Client: The target is an HTH cro/C1-type domain-containing protein from Paenibacillus, possibly just one domain of it: MKNNLQFLIESNKINITNMSKELRVSRGSIYRVMNGGVPSAELLLKISTYFKKDAREIFFIPDVRQIAR

The starting binder is a nanobody: QVKLEESGGGSVQTGGSLRLTCAASGRTSSLKYMGWFRQAPGKEREFVSGINADGDPTGYADSVKGRFTISRDNAKNTVDLQMNSLKPEDTAIYYCAAKTNNYGLFYRDPDTYWGQGTQVTVSS

Folding the sequences together gives this model.
């Protein structure tokens, strides 16, 4: 899943060990998502809350069309 | 053991385009992540974009999203940054970065390889 997690971590100089402890997830889970892996719904929400950003600002969904009207 | 060399920098007007290329030499088969950073005068070096070993972008700085595109050619050991719709605030020295592992940050990882940088100047 395309995402901006590496940018957010790099630009905010995040310590991944501290992030993993705060989110109660493994460091491996964070690295997998940085590599483009698909996060669980729980991990996605944790990341969104951690950076105080809407998940769609972090994770990029393929072109999603609105219902026409 | 890995050497990175940037090219393609120069001067352009606002709205212009440039394409930066980073060529890797040496033990390039071990490179996993590559990316671009930039440093404007008087500012800290900042992340611009990253790309993984499979050629998938791993992020773009918010300030360049939609204007810059990172790409990678593993056969040529190059990473490119296509920069469109350039603005004066894009003026900086652009640095190529590379890592041999799939984790950690470019910025604070002692195993990160850096190029010497290429100047990009965008005039109004």
């Amino acid at each position: 899943m395309k995402n901006n997690l590496q940018f957010l971590i790099e630009s905010n100089k995040i310590n991944i060990t501290n992030m993993s402890k705060e989110l109660r997830v493994s460091r491996g889970s964070i690295y997998r998502v940085m590599n483009g892996g698909v996060p669980s719904a729980e991990l996605l929400l944790k990341i969104s809350t951690y950076f105080k950003k809407d998940a769609r600002e972090i994770f990029f969904i393929p072109d999603v069309r609105q219902i026409a009207r | 053991q890995v050497k990175l060399e940037e090219s393609g920098g120069g001067s352009v007007q606002t709205g212009g385009s440039l394409r930066l290329t980073c060529a890797a030499s040496g033990r390039t088969s071990s490179l996993k992540y590559m990316g671009w950073f930039r440093q404007a005068p008087g500012k800290e070096r900042e992340f611009v974009s990253g790309i993984n070993a499979d050629g998938d972008p791993t992020g773009y700085a918010d300030s360049v999203k939609g204007r810059f595109t990172i790409s990678r050619d593993n056969a040529k050991n190059t990473v490119d940054l296509q920069m469109n719709s350039l603005k004066p605030e894009d003026t900086a020295i652009y640095y190529c970065a590379a890592k041999t592992n799939n984790y950690g940050l470019f910025y604070r990882d002692p195993d990160t390889y850096w190029g010497q940088g290429t100047q990009v100047t965008v005039s109004s």

What is the site like?

Consultant: The target's helices supply Q6, F7, I9, E10, I16, R27, Y31, M34 and N35, and its loops supply N3, N4, K13, I14, N15 and F60. Numbering is sequential along each chain, with no antibody scheme. Every structure and binding outcome here is a computed prediction, not an experimental measurement. The starting nanobody has no reliable pose, so its contacts are unknown. Each trial swaps binder residues in the incumbent, the best design so far, and is compared with it.

Client: Describe the change in predicted affinity from R108W, in CDR3.

Consultant: Predicted affinity falls. Trading a positive charge for a large aromatic ring leaves the pose unsettled, so no contact explains the drop. R108 stays.

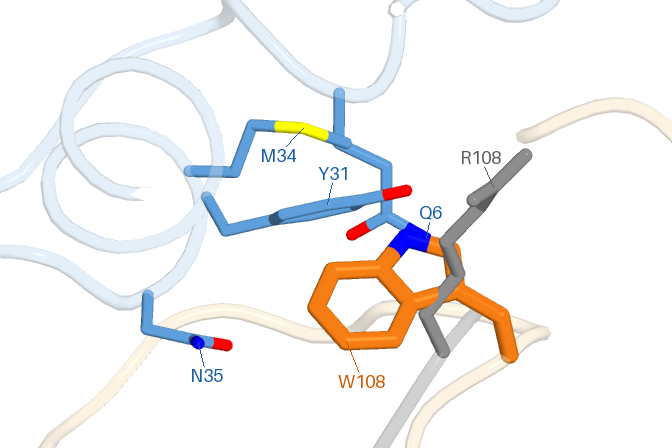
R108W near target Q6, Y31, M34 and N35, with the old binder overlaid on the new pose; close-ups show old side chains gray, new ones orange and target residues blue. Here and below, any dashes link polar atoms that lie close in one sampled model; only those that persist from model to model count as bonds in the text.

Client: How would G59E, in CDR2, change the interaction?

Consultant: It is predicted to weaken it. Glutamate adds charge and restricts a flexible backbone, but without a dependable pose I can't say which matters.

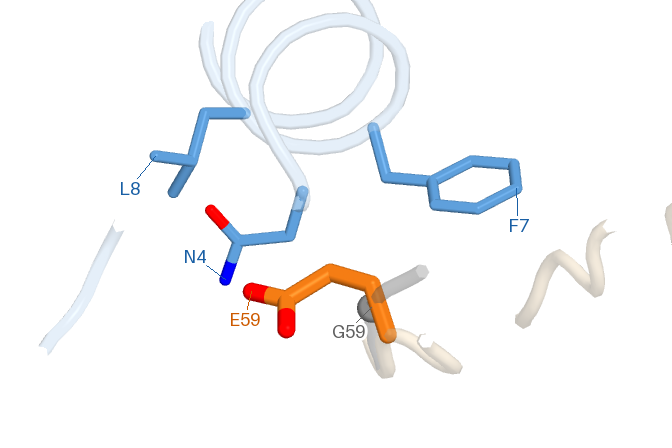
G59E near target N4, F7 and L8, with the old binder overlaid on the new pose.

Client: Might F106A, in CDR3, be expected to bind more poorly?

Consultant: Yes, poorer binding is expected. The placement is still uncertain, though alanine may simply offer too little surface.

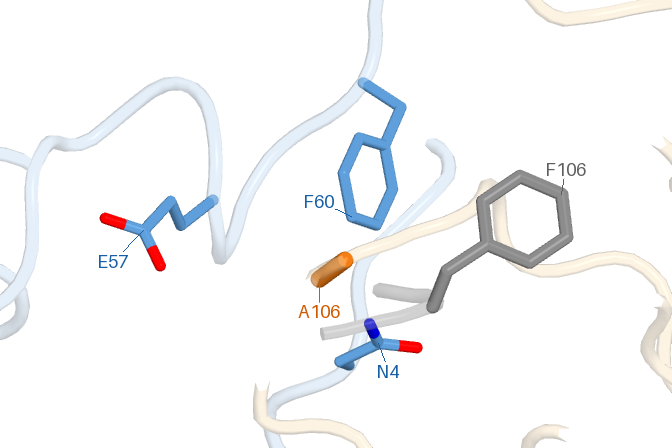
F106A near target N4, E57 and F60, with the old binder overlaid on the new pose.

Client: How is the thermodynamic favourability of binding affected by A53W, in CDR2?

Consultant: It is predicted to go down. The added bulk yields no trustworthy contacts, and the cause is unclear.

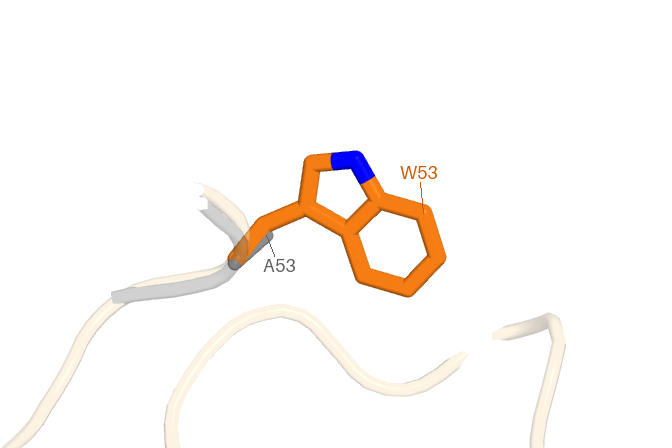
A53W, with the old binder overlaid on the new pose and no target residue close enough to draw.

Client: What happens to predicted affinity with L105Y, in CDR3?

Consultant: It holds roughly steady. The phenolic ring does nothing to settle the pose, and the incumbent keeps its leucine.

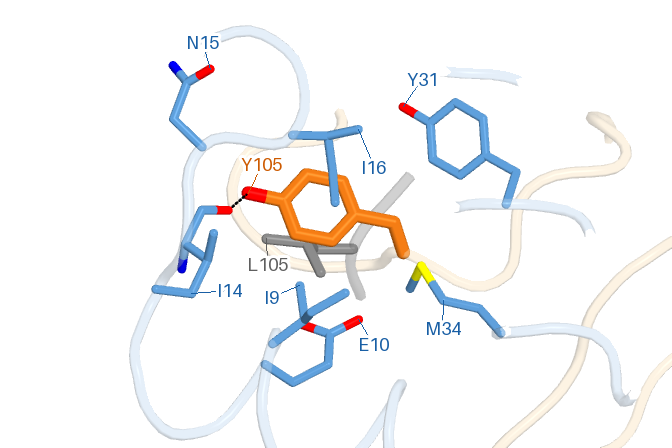
L105Y with target I9, E10, I16, Y31 and M34.

Client: How would T58N, in CDR2, alter the interaction?

Consultant: It would weaken it, by prediction. Both residues are small and polar, but asparagine lacks threonine's hydroxyl and methyl. With neither version reliably placed, the reason stays open.

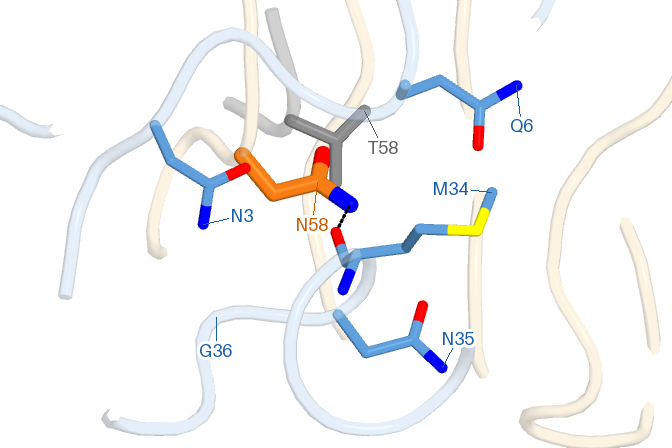
T58N with target N3, Q6, M34 and N35.

Client: Might F106E with Y107D, turning two CDR3 aromatics into acids, bind more poorly?

Consultant: Yes, that is the prediction. No convincing pose emerges, and the two swaps can't be judged separately. The starting design remains the incumbent.

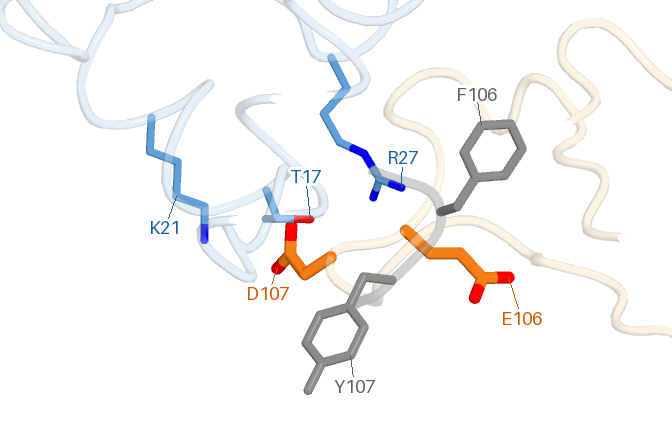
F106E and Y107D near target T17, K21 and R27, with the old binder overlaid on the new pose.

Client: How does F106L, which keeps that position hydrophobic, affect the favourability of binding?

Consultant: It goes up in the prediction, and a credible pose appears. L106 lies against target E10 and makes a backbone hydrogen bond to it. That bond needs no particular side chain, so perhaps leucine helps this version of the loop sit properly. F106L is carried forward.

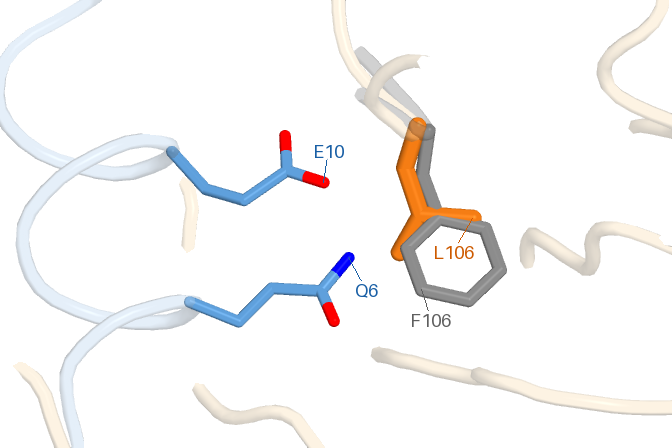
F106L with target Q6 and E10.

Client: Binder D56, in CDR2, now rests against target K2 in a salt bridge. Binder N102, in CDR3, touches target N35 and has a backbone hydrogen bond to it. Describe the predicted change from D56S with N102Y.

Consultant: Predicted affinity falls sharply, and the pose becomes unreliable. Serine can't form the salt bridge, and tyrosine may crowd N35. Either or both could be responsible.

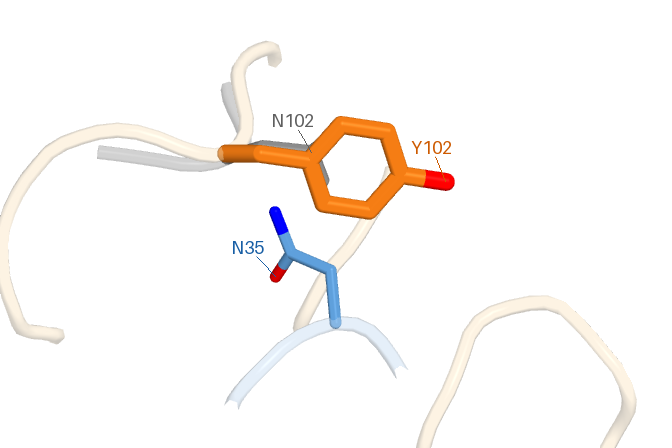
N102Y with target N35.

Client: Binder L105 nestles against target I9, E10 and I16. How would L105F change the interaction?

Consultant: It is predicted to weaken it greatly, leaving no clear pose. A rigid ring may fit poorly between those residues. Tyrosine was neutral here, but in a design with no settled pose to lose.

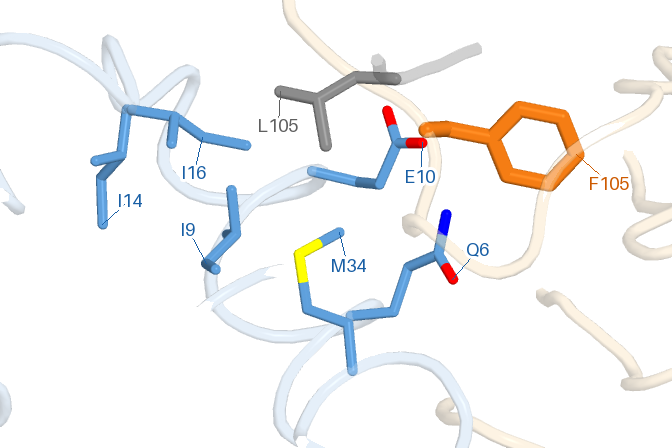
L105F overlaid on the earlier design's pose, with target I9, E10, I14 and I16.

Client: Binder T58 only grazes target N3, N4 and F7. Might T58K bind more poorly?

Consultant: Yes, much poorer binding is expected, and the placement dissolves. Such light contacts don't explain that well. Since asparagine also lost ground, the position may suit threonine's compact, branched shape.

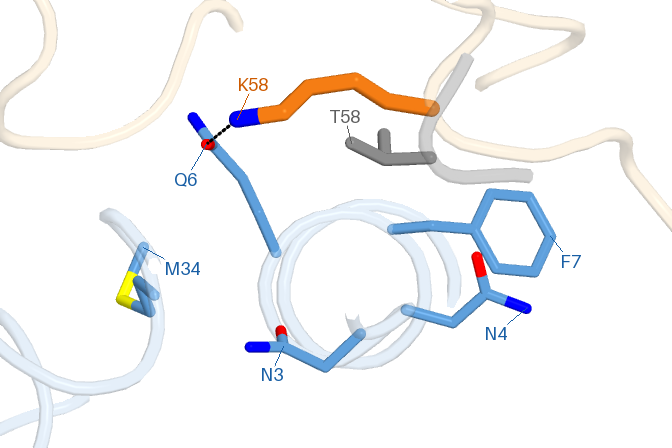
T58K with target N3, N4, Q6, F7 and M34.

Client: Binder L106 has its packing and backbone bond with target E10. How does L106K affect favourability?

Consultant: It goes down steeply in the prediction, with no dependable pose. Lysine could in principle pair with E10, but a nearby opposite charge doesn't guarantee a salt bridge. I infer that the position prefers a sizeable nonpolar side chain.

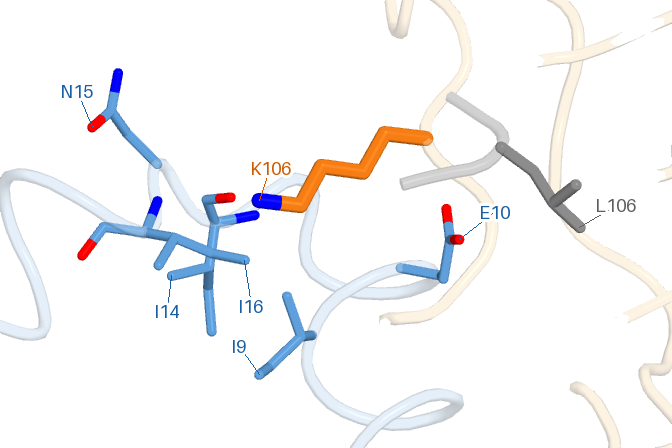
L106K overlaid on the earlier design's pose, with target I9, E10, I14 and I16.

Client: Back at L105, against target I9, E10 and I16, what does L105Q do to predicted affinity?

Consultant: It rises. Q105 still packs against I9 and I16, loses the E10 contact and hydrogen bonds to the backbone of target I14. Glutamine probably suits the spot because its slim stem lies along the isoleucines while its amide reaches a polar partner. Elsewhere, binder R45 gains a backbone hydrogen bond to target K13, and binder D56 loses its contact and salt bridge with K2. This is the new incumbent.

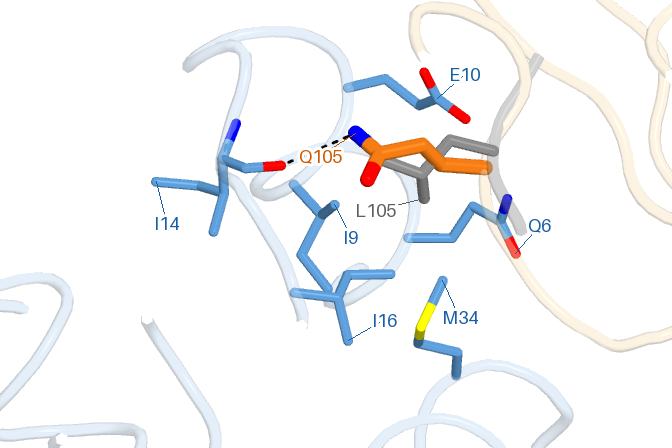
L105Q with target I9, E10, I14 and I16.

Client: Binder G104, in CDR3, just brushes target Q6, I16, Y31 and M34. How would G104I change the interaction?

Consultant: It is predicted to strengthen it. I104 packs against target Q6, Y31, M34 and N35 and makes a backbone hydrogen bond to Q6, probably filling space that glycine left empty.

The pose shifts too. Binder Y33 moves from target Q6 to N35, binder F47 moves from target S11 to Q6, and binder N52 gains a hydrogen bond to N35. The bond between R45 and K13 disappears. The benefit may partly reflect this reseating, and G104I is kept.

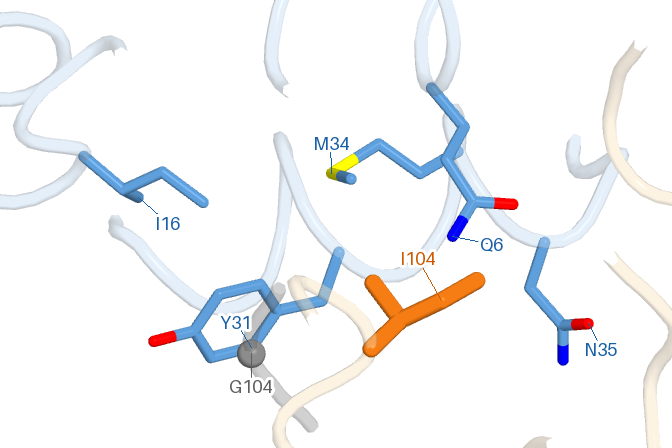
G104I with target Q6, I16, Y31, M34 and N35.

Client: Binder Y33, in CDR1, leans on target N35, and L106 retains its backbone bond to target E10. Might Y33N with L106N bind more poorly?

Consultant: Yes, far poorer binding is expected, without a reliable pose. Both swaps put a short amide in place of a larger, more hydrophobic group. Lost packing is plausible, but neither swap can be singled out.

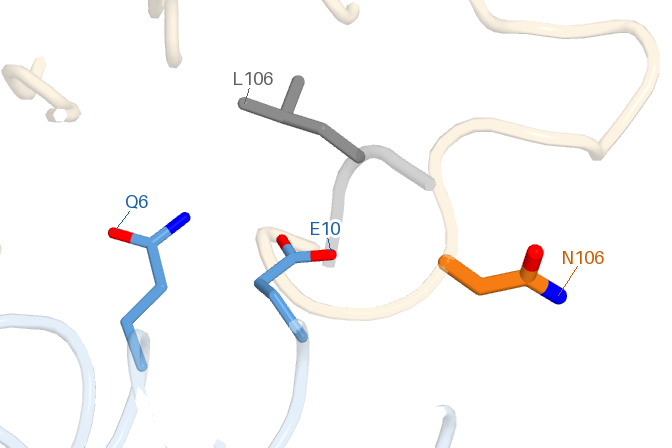
L106N overlaid on the earlier design's pose, with target Q6 and E10.

Client: Binder Y107 has a backbone hydrogen bond to target E10 and lies against target K13. How does Y107I affect favourability?

Consultant: It is predicted to go down. I107 keeps the bond and the K13 contact and even packs against E10, so the contacts alone don't account for it. A flat aromatic face may suit lysine's long chain and charge better. Y107 stays.

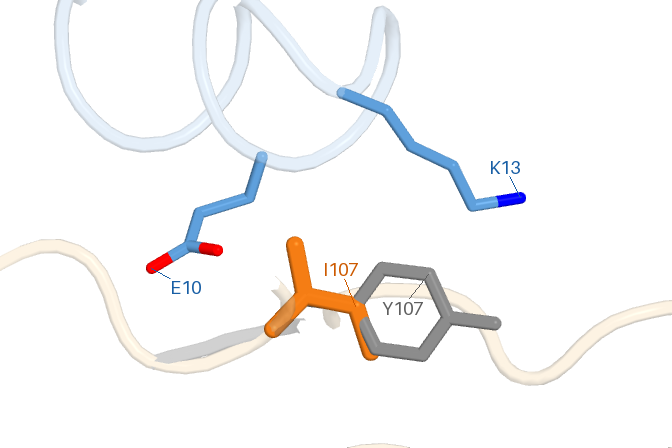
Y107I with target E10 and K13.

Client: Binder T58 now hydrogen bonds to target Q6. I104 has its backbone bond to Q6 and packs among Q6, Y31, M34 and N35. Describe the predicted change from T58V with I104Q.

Consultant: Predicted affinity falls a long way, and the pose is no longer credible. Valine keeps threonine's shape but lacks its hydroxyl, while glutamine brings a polar tip beside Y31 and M34. Both could hurt, and this trial can't apportion the loss.

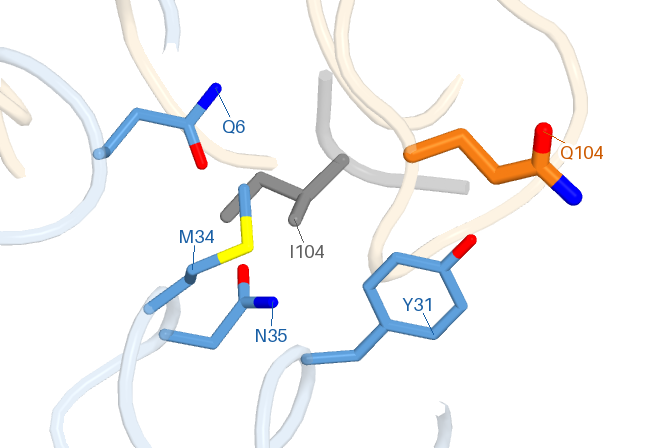
I104Q with target Q6, Y31, M34 and N35.

Client: Binder Y103, in CDR3, rests on target Y31, and L106 has its backbone bond to target E10. How would Y103Q with L106F change the interaction?

Consultant: It would strengthen it, as modelled. Q103 still rests on Y31, while F106 keeps the bond and adds packing against E10. Neither swap gets sole credit. Phenylalanine lost to leucine earlier, so the preference at 106 may depend on the surrounding loop, or Q103 may supply the gain. Both are carried forward.

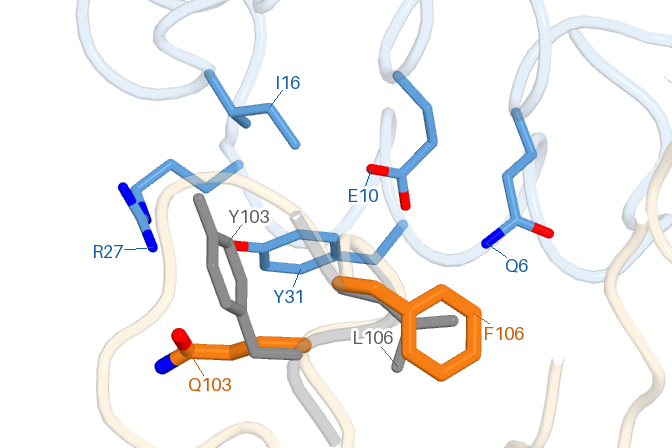
Y103Q and L106F with target Q6, E10, I16, R27 and Y31.

Client: Binder N102 now makes only glancing contact with target Y31, and F106 packs and bonds with target E10. Might N102G with F106Y bind more poorly?

Consultant: Yes, much poorer binding is expected, and the pose turns uncertain. Glycine may loosen the loop, or tyrosine's hydroxyl may be unwelcome at 106. The pair leaves that unresolved, and the incumbent stands.

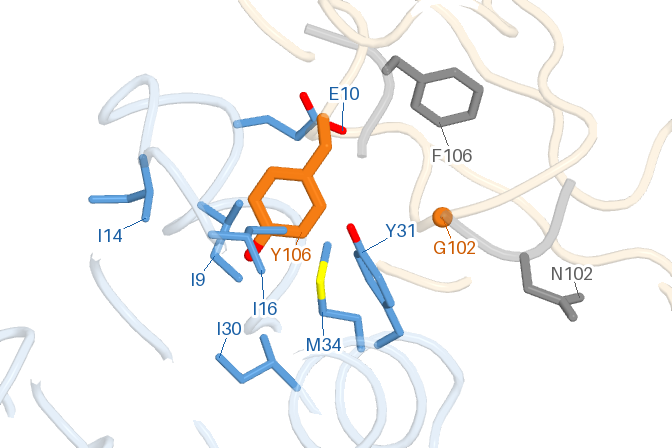
N102G and F106Y overlaid on the earlier design's pose, with target I9, E10, I16, Y31 and M34.

Client: Which design is best overall?

Consultant: The one carrying Y103Q, G104I and L105Q, with 106 back at its original phenylalanine. It is predicted to bind far better than the start, through a confidently modelled interface: QVKLEESGGGSVQTGGSLRLTCAASGRTSSLKYMGWFRQAPGKEREFVSGINADGDPTGYADSVKGRFTISRDNAKNTVDLQMNSLKPEDTAIYYCAAKTNNQIQFYRDPDTYWGQGTQVTVSS

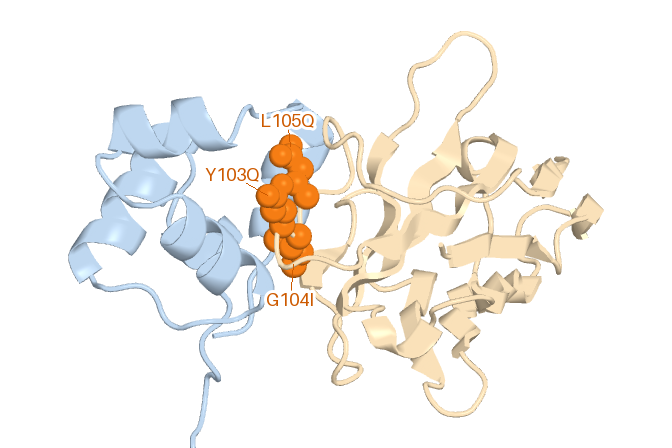
The final complex, with the target pale blue, the binder pale orange and side chains that differ from the start as orange spheres.

Client: What does this target want from a binder?

Consultant: The predictions favor an interface centred on binder positions 103 to 108. They favor branched hydrophobic bulk at 104, against target Q6, Y31, M34 and N35, and glutamine at 105, lying along I9 and I16 and bonding to the I14 backbone. A sizeable nonpolar residue suits 106 and tyrosine suits 107, both with backbone bonds to E10. Binder Y107 and R108 lie against target K13, and Q103 against Y31, though glutamine's own contribution there is unproven.

Around that loop, binder T58 bonds to target Q6, and binder Y33 and N52 meet N35. The framework takes part too: F47 packs on target Q6, F7 and E10, A61 and D62 touch F7, Y60 makes a backbone bond to N4, and E44 forms a salt bridge with K13.

The predictions argue against alanine or lysine at 106, phenylalanine at 105, isoleucine at 107, and asparagine or lysine at 58. Swaps that lost ground only in pairs, or before there was a pose, are weaker warnings.